The starting design is a 63-residue helical minibinder that the model cannot place on its target with any confidence. That target is a PfpI-family intracellular protease from Sphingobacterium, or possibly one domain of it. All structures and outcomes here are computed predictions, plausible but untested by experiment.

Target sequence: MSLFTKYIYTHIIMNKIAILAADGFKEIELKSPKIYLQNKGFQVDIVSPKDIEFVRSWNHFDWGPSYPIDVHLAEADPAVYEALILPGGTLSPDALRVLPKALDFIKHFIEQKKLIAAICHGAWPLVELDYVKGKRMTSVSNIRSDLKNAGAIWEDEAVIQDGNLISSRTPDDLEFFNSAVTAYLEEVTL

Starting binder sequence: QSAADIMASEGHSPRMIRAAARVESIIRSWKAAGEFPSEEEMRLVRRVVRRSPRAKEFVLELA

Modelled complex:
Amino acid sequence: MSLFTKYIYTHIIMNKIAILAADGFKEIELKSPKIYLQNKGFQVDIVSPKDIEFVRSWNHFDWGPSYPIDVHLAEADPAVYEALILPGGTLSPDALRVLPKALDFIKHFIEQKKLIAAICHGAWPLVELDYVKGKRMTSVSNIRSDLKNAGAIWEDEAVIQDGNLISSRTPDDLEFFNSAVTAYLEEVTL
Amino acid sequence: QSAADIMASEGHSPRMIRAAARVESIIRSWKAAGEFPSEEEMRLVRRVVRRSPRAKEFVLELA
């Protein structure tokens, strides 16, 4: 089998989606899109900078359950994923936005024009990459000024799609978030 | 026979049938030129083949 044929096979059968999270991710904002996309037949990997096998969630004002890490960020190859999901929770995006390996992982999706879907605080690391300038997007209201100051056109909507960027505000919007991500991955717009 | 014929026989929309024809053209062009496809092109291929296992088989054999 030629390198061209192997490349085409790999990319035709590619159905992997990365969720990038550190400790303190808002549990439902990872769990809901993971389950939704798995039910659609995608492989969904939790990618995390943690050195151990688990990343811990956050629920309201307290720590939630831990989730197995599928791929450690230090060993992660972003090229195998067709889309990136950035859940919120204050602690996780705050930690990710200062990690060079996390920013390099995200940068691949920006440069390759792959889908990036961010909810709540999940868009915070995108500010570090100068990605949001001129983009129509939303988020949790807490980071609205951060996004606007970085040049985003922020709107208060349940879900906004601007090209390959999908964004939503809070868990109440997950229905719309998940539907938009799935539509991007499955619909033909010729 | 062709990706478009497969999709038509399965009752897909005209938009999907046109997309299948475009996908076949993309695969043949890459193969002939020896160039790797763009992400945008591969995204269209994936979207089409997700709608039809028969079209997926045809495209994989073509590659």

Each variant is made from the best design so far, the incumbent, and compared with it. Mutations always refer to the binder.

Incorporating I27V, W30V, K31E and F36A is predicted to reduce affinity. These mutations shrink hydrophobic side chains in helix 2 and the following loop, and reverse a charge. Neither design has a reliable pose, so contacts cannot explain the difference. The starting design stays.

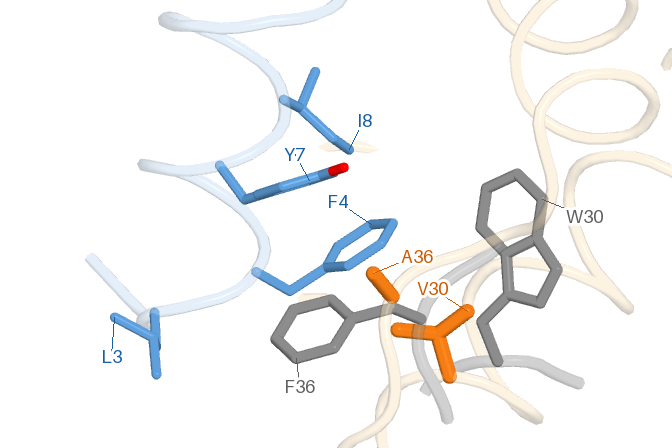
W30V and F36A, with old side chains in gray, new ones in orange, and target Leu3, Phe4, Tyr7 and Ile8 in blue. Only one of the repeated predictions is pictured each time, with dashes for its possible hydrogen bonds; the text counts only contacts that most of the models share.

By the model's reckoning, the L44F variant is a far stronger binder than the incumbent. The binder now takes up a definite position, with its new Phe44, on helix 3, against target Leu190. The broad aromatic ring plausibly offers the target's hydrophobic C-terminal tail more surface than leucine does. L44F is carried forward.

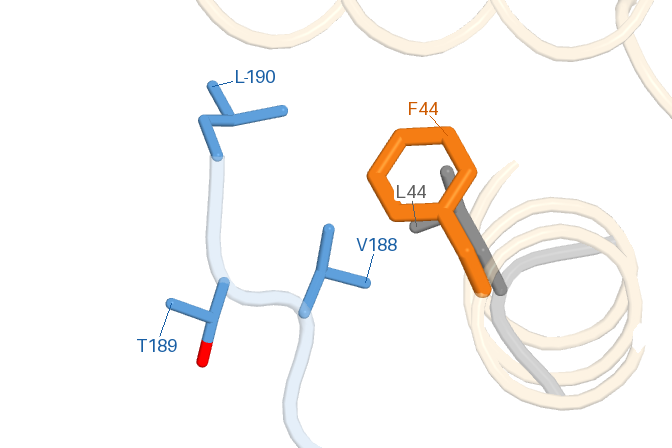
L44F beside target Val188, Thr189 and Leu190.

Next come K31E, E39D, R43I and F44M together: predicted binding worsens sharply. In the incumbent, binder Lys31 touches target Phe4, binder Glu39 meets target Lys114, and binder Arg43 hydrogen-bonds to the backbone of target Lys113. The variant has no dependable pose. Isoleucine's side chain cannot make that hydrogen bond, and methionine gives up the ring at position 44, but the blame cannot be apportioned.

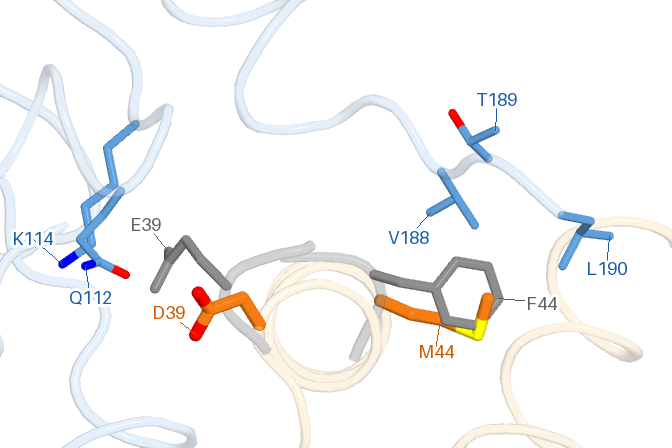
F44M and E39D with target Gln112, Lys114, Val188, Thr189 and Leu190.

W30K with E39Q is likely an improvement. Binder Trp30 covers target Phe4, Tyr7 and Ile8, whereas lysine keeps only Phe4. Binder position 39 trades its contact with target Lys114 for a hydrogen bond to target Gln112, a natural pairing of amides. Binder Phe36 also settles against target Leu3 and Phe4, perhaps making up for the missing tryptophan. Both mutations are kept, though neither can be credited alone.

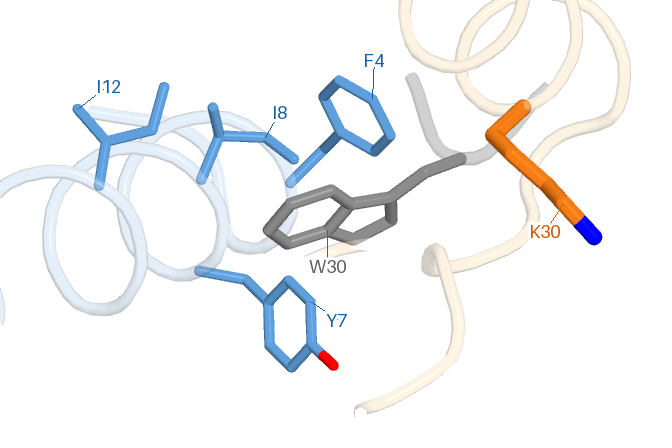
W30K beside target Phe4, Tyr7, Ile8 and Ile12.

As long as E40R and K56V are both included, the binder is expected to underperform the incumbent. Binder Glu40 has no consistent partner, while arginine there reaches target Leu190. Position 56, on binder helix 4, touches target Ile12 either way. The binder gains contacts at the tip of the target's tail, but its Arg46, Arg47 and Arg50 lose others, possibly a poor exchange. The pair is dropped.

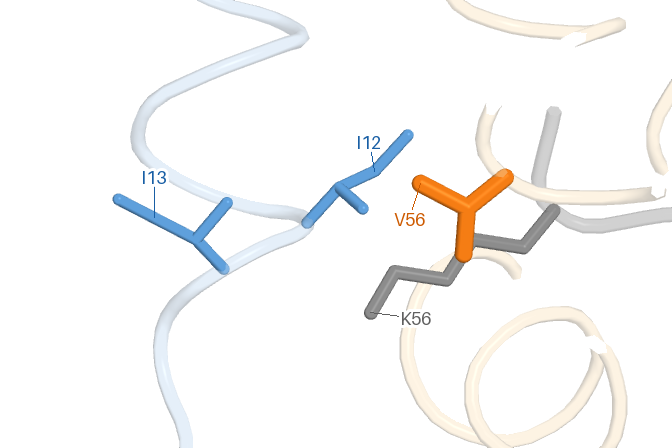
K56V beside target Ile12 and Ile13.

In the computational screen, the combination of K30Y, M42R, R51E and L60A is predicted to weaken binding greatly. No clear pose survives. Binder Met42 lies against target Tyr7, Ile8 and His11, and binder Leu60 against target Tyr9 and Ile12, so adding charge or removing bulk probably spoils a largely hydrophobic fit. R51E also puts an acid where arginine bonds to the backbone of target Glu186. Any of these could contribute.

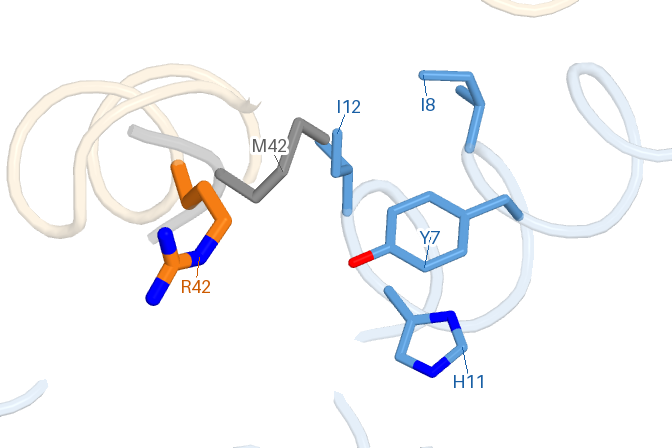
M42R among target Tyr7, Ile8, His11 and Ile12.

Incorporating M16K, S29R, E35L and K56V is predicted to boost affinity. The mutated sites explain little: binder 16 still touches target Val188, binder 29 has no lasting partner, binder 35 only grazes target Phe4, and binder 56 stays on target Ile12. Elsewhere, binder Pro37 gains target Phe4, and binder Arg50 hydrogen-bonds to target Asn15. All four mutations enter the incumbent, including K56V, which was earlier part of a losing pair.

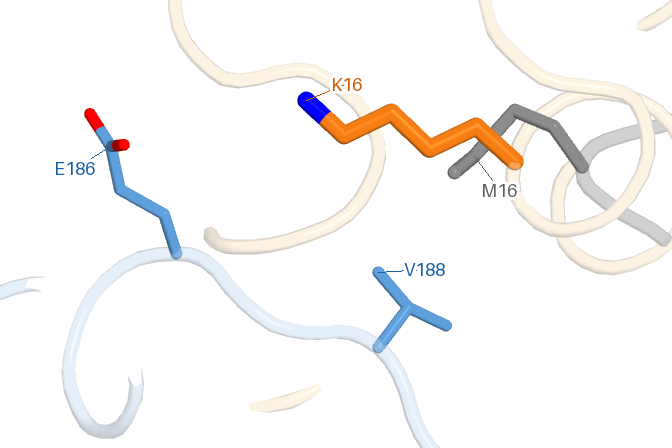
M16K beside target Glu186 and Val188.

The model rates the variant with K30R and F36Y a far weaker binder than the incumbent. Binder position 30 keeps target Phe4, while the ring at 36 holds target Phe4 and Tyr7 but loses Leu3. Tyrosine's hydroxyl may suit this greasy patch poorly, although the arginine could also be responsible.

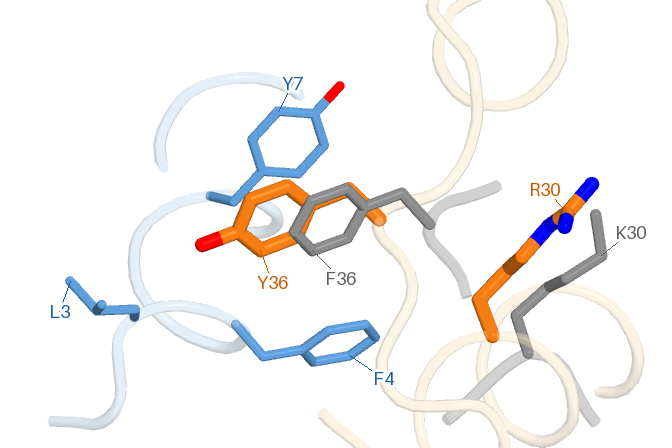
F36Y and K30R with target Leu3, Phe4 and Tyr7.

For A3L, predicted binding holds about level. Neither alanine nor leucine at this helix 1 position makes sustained contact with the target, so the added hydrophobic surface apparently goes unused. Some contacts shift elsewhere, including the loss of binder Lys16 from target Val188, with little net effect. The incumbent keeps Ala3.

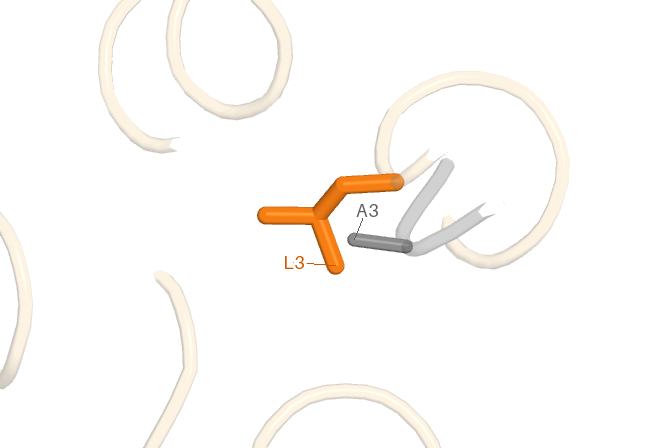
A3L, with no target residue near enough to be drawn.

K30L with R46K is likely a major setback. Binder Arg46 hydrogen-bonds to the backbone of target His11, lies along target Ile12 and Met14, and forms a salt bridge with target Glu82. The variant can no longer be placed reliably. Lysine keeps the charge but lacks arginine's flat group of hydrogen-bond donors. That is a plausible cause, though K30L also alters a contact with target Phe4.

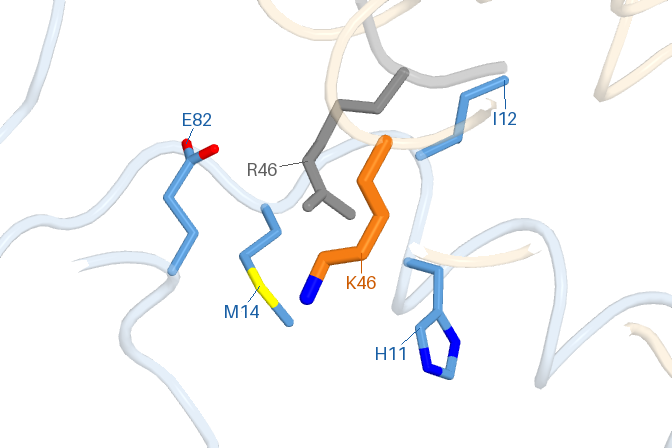
R46K, with the variant overlaid on the incumbent's pose, near target His11, Ile12, Met14 and Glu82.

With E40R as its only mutation, the binder is expected to fall far short of the incumbent. The arginine again reaches target Leu190 from a previously unengaged position, while binder Arg15 loses that same leucine. The two may compete for the tail, or the added positive charge may unsettle an arginine-rich helix. This also makes E40R the likelier culprit in its earlier pairing with K56V.

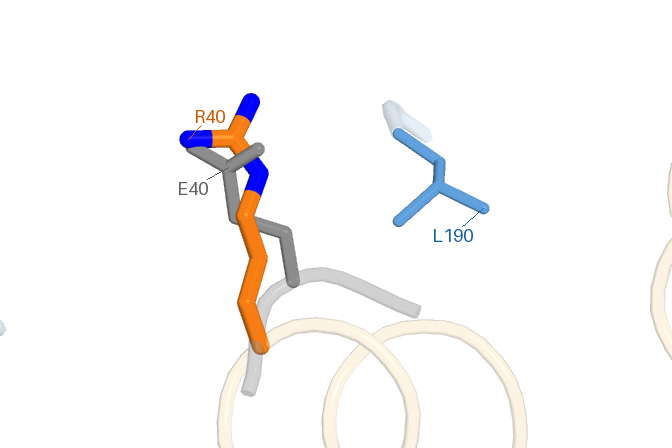
E40R beside target Leu190.

In the screen, R50N is predicted to weaken binding severely. Binder Arg50 hydrogen-bonds to target Asn15, rests on target Phe42 and pairs with the charge of target Glu82. Asparagine, short and neutral, maintains no contact at all. Because this mutation comes alone, it is good evidence that the site favors arginine's reach, its charge or both.

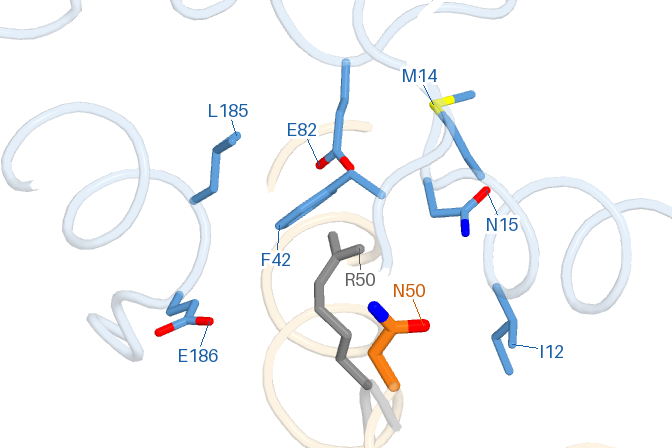
R50N among target residues including Asn15, Phe42, Glu82 and Glu186.

Incorporating F44L and R51L is predicted to reduce affinity steeply. In the incumbent, binder Phe44 sits on target Val188 and Leu190. Binder Arg51 forms a salt bridge with target Glu186 and hydrogen-bonds to target Asn15 and the Lys40 backbone. The variant finds no settled pose. F44L undoes an earlier large gain, and leucine cannot supply arginine's polar interactions, so both may hurt.

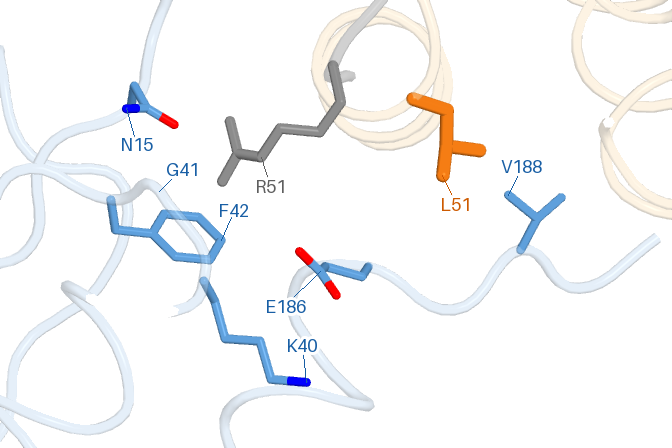
R51L, with the variant overlaid on the incumbent's pose, near target residues including Asn15, Lys40, Gly41 and Glu186.

By the model's reckoning, the variant with D5E and R43N is a stronger binder than the incumbent. Binder Arg43 by now only brushes target Lys113 and Tyr184, whereas asparagine hydrogen-bonds to the backbone of target Gln112 and Lys113. A compact, neutral amide probably suits this lysine-bearing stretch better. Binder position 5 stays out of the interface, so the contacts point to R43N, though it is not tested alone. Both mutations are carried forward.

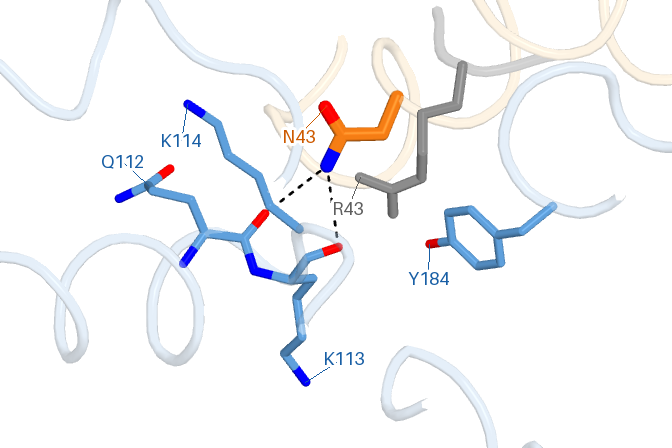
R43N beside target Gln112, Lys113, Lys114 and Tyr184.

Consider Q39E with N43R: modelled binding worsens greatly. Both restore starting residues. Binder Gln39 rests against target Gln112, while glutamate merely skims its surroundings. Arginine at binder 43 keeps the backbone hydrogen bond to target Lys113 but loses the one to Gln112. The result supports a preference for neutral amides here, without separating the two positions.

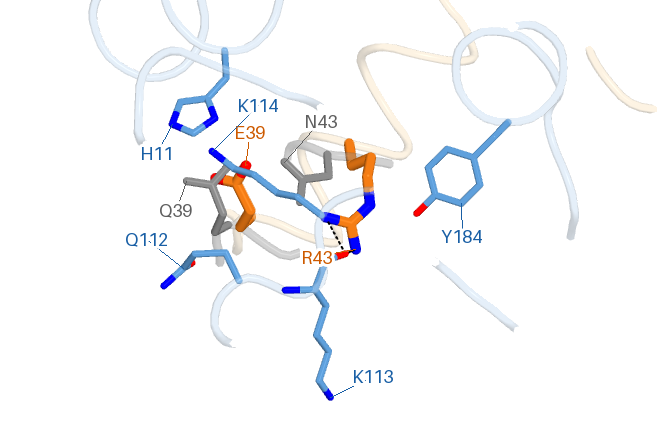
Q39E and N43R with target His11, Gln112, Lys113, Lys114 and Tyr184.

The set K16R, N43L, F44M and R50A is likely a large setback. Binder Arg16 preserves lysine's hydrogen bond to the backbone of target Glu186. However, binder Leu43 and Met44 disengage, and binder Ala50 only grazes target Asn15, forfeiting the salt bridge to target Glu82. The loss at position 50 echoes R50N, although the other mutations may add to it.

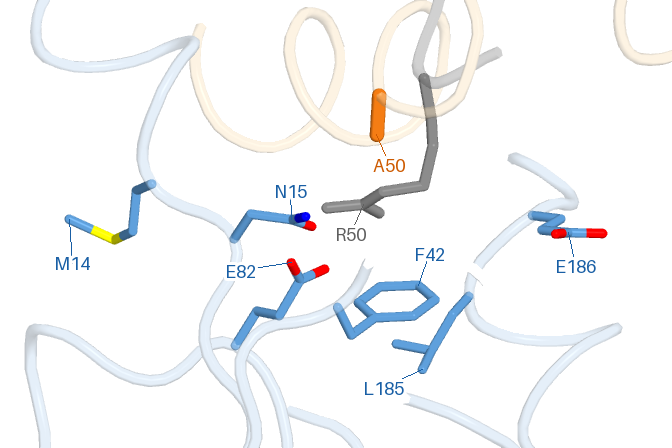
R50A among target residues including Asn15, Phe42, Glu82 and Leu185.

As long as K31R is included, the binder is expected to trail the incumbent by a wide margin. Either side chain lies against target Phe4, and the only contact lost is elsewhere, between binder Asn43 and the backbone of target Lys113. The bulkier arginine might nudge the whole binder, but the contacts do not fully explain so large an effect.

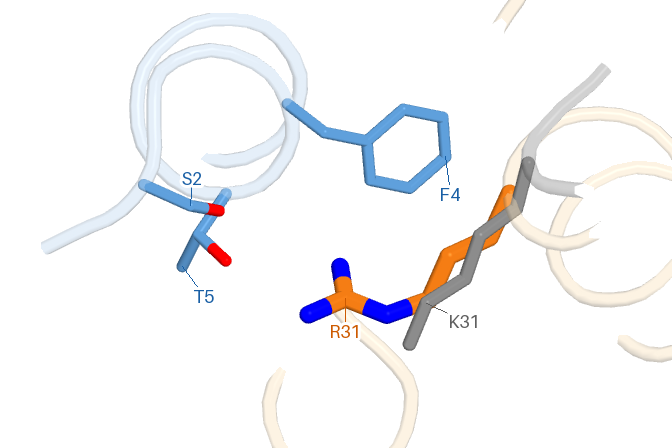
K31R beside target Ser2, Phe4 and Thr5.

The screen predicts that A63I weakens binding greatly. Both versions of the binder's C-terminal residue touch target Phe4, Thr5 and Ile8, but only with alanine does its backbone hydrogen-bond to Thr5. Binder Arg15 and Lys16 also lose their hydrogen bonds to the target's C-terminal end. A branched side chain may be too large to let the binder sit closely.

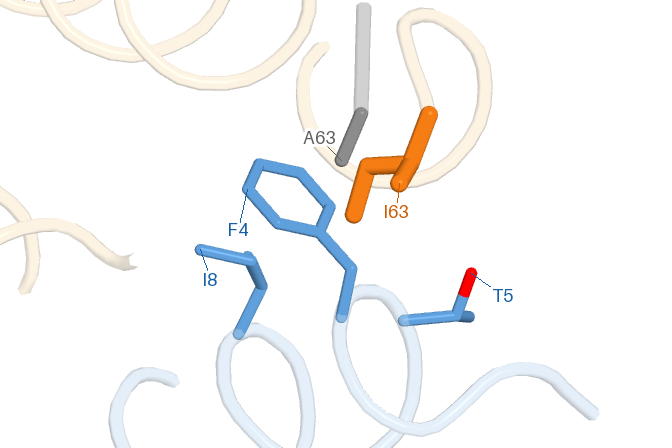
A63I beside target Phe4, Thr5 and Ile8.

The best design overall is the incumbent established by D5E and R43N, which also carries M16K, S29R, W30K, E35L, E39Q, L44F and K56V. It is predicted to bind far better than the starting design, through a confidently modelled interface.

Final binder sequence: QSAAEIMASEGHSPRKIRAAARVESIIRRKKAAGLFPSQEEMNFVRRVVRRSPRAVEFVLELA

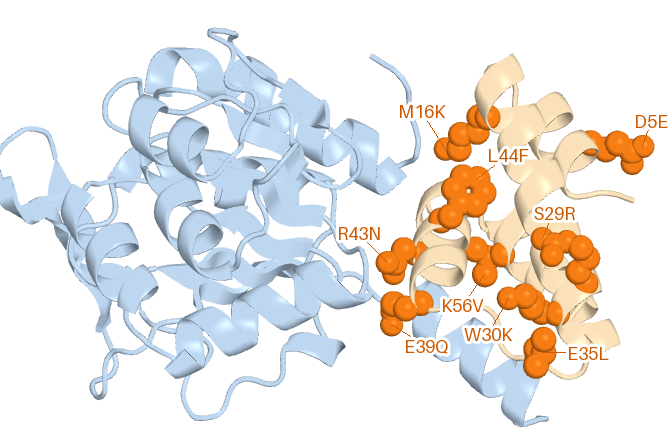
The whole final complex, with the target in pale blue, the binder in pale orange and side chains that differ from the start as orange spheres.

The predictions favor a binder that covers the target's N-terminal helix, especially Phe4, Tyr7, Ile8 and Ile12, with a close-fitting hydrophobic surface. Binder Ile27, Phe36, Pro37, Met42, Val45, Val49, Val56, Val59 and Leu60 supply it, together with lysines at 30 and 31 and a small alanine at 63. Most of these rest on contacts or grouped mutations rather than individual tests.

Beside that surface, the model favors arginines at binder 46 and 50 for target Glu82, at binder 47 for target Glu187, and at binder 51 for target Glu186, with the evidence clearest at 50. It prefers neutral amides at binder 39 and 43, facing target Gln112 and Lys113. It also prefers phenylalanine at binder 44 against the target's tail, where the ring's partner in the final design is Glu187.

The predictions argue against shortening the interface arginines, removing the ring at 44, and putting charged or polar groups at binder 36 or 42, though the last point comes only from grouped mutations. They also disfavor arginine at binder 31 or 40 and a bulky isoleucine at 63, each of which is costly on its own.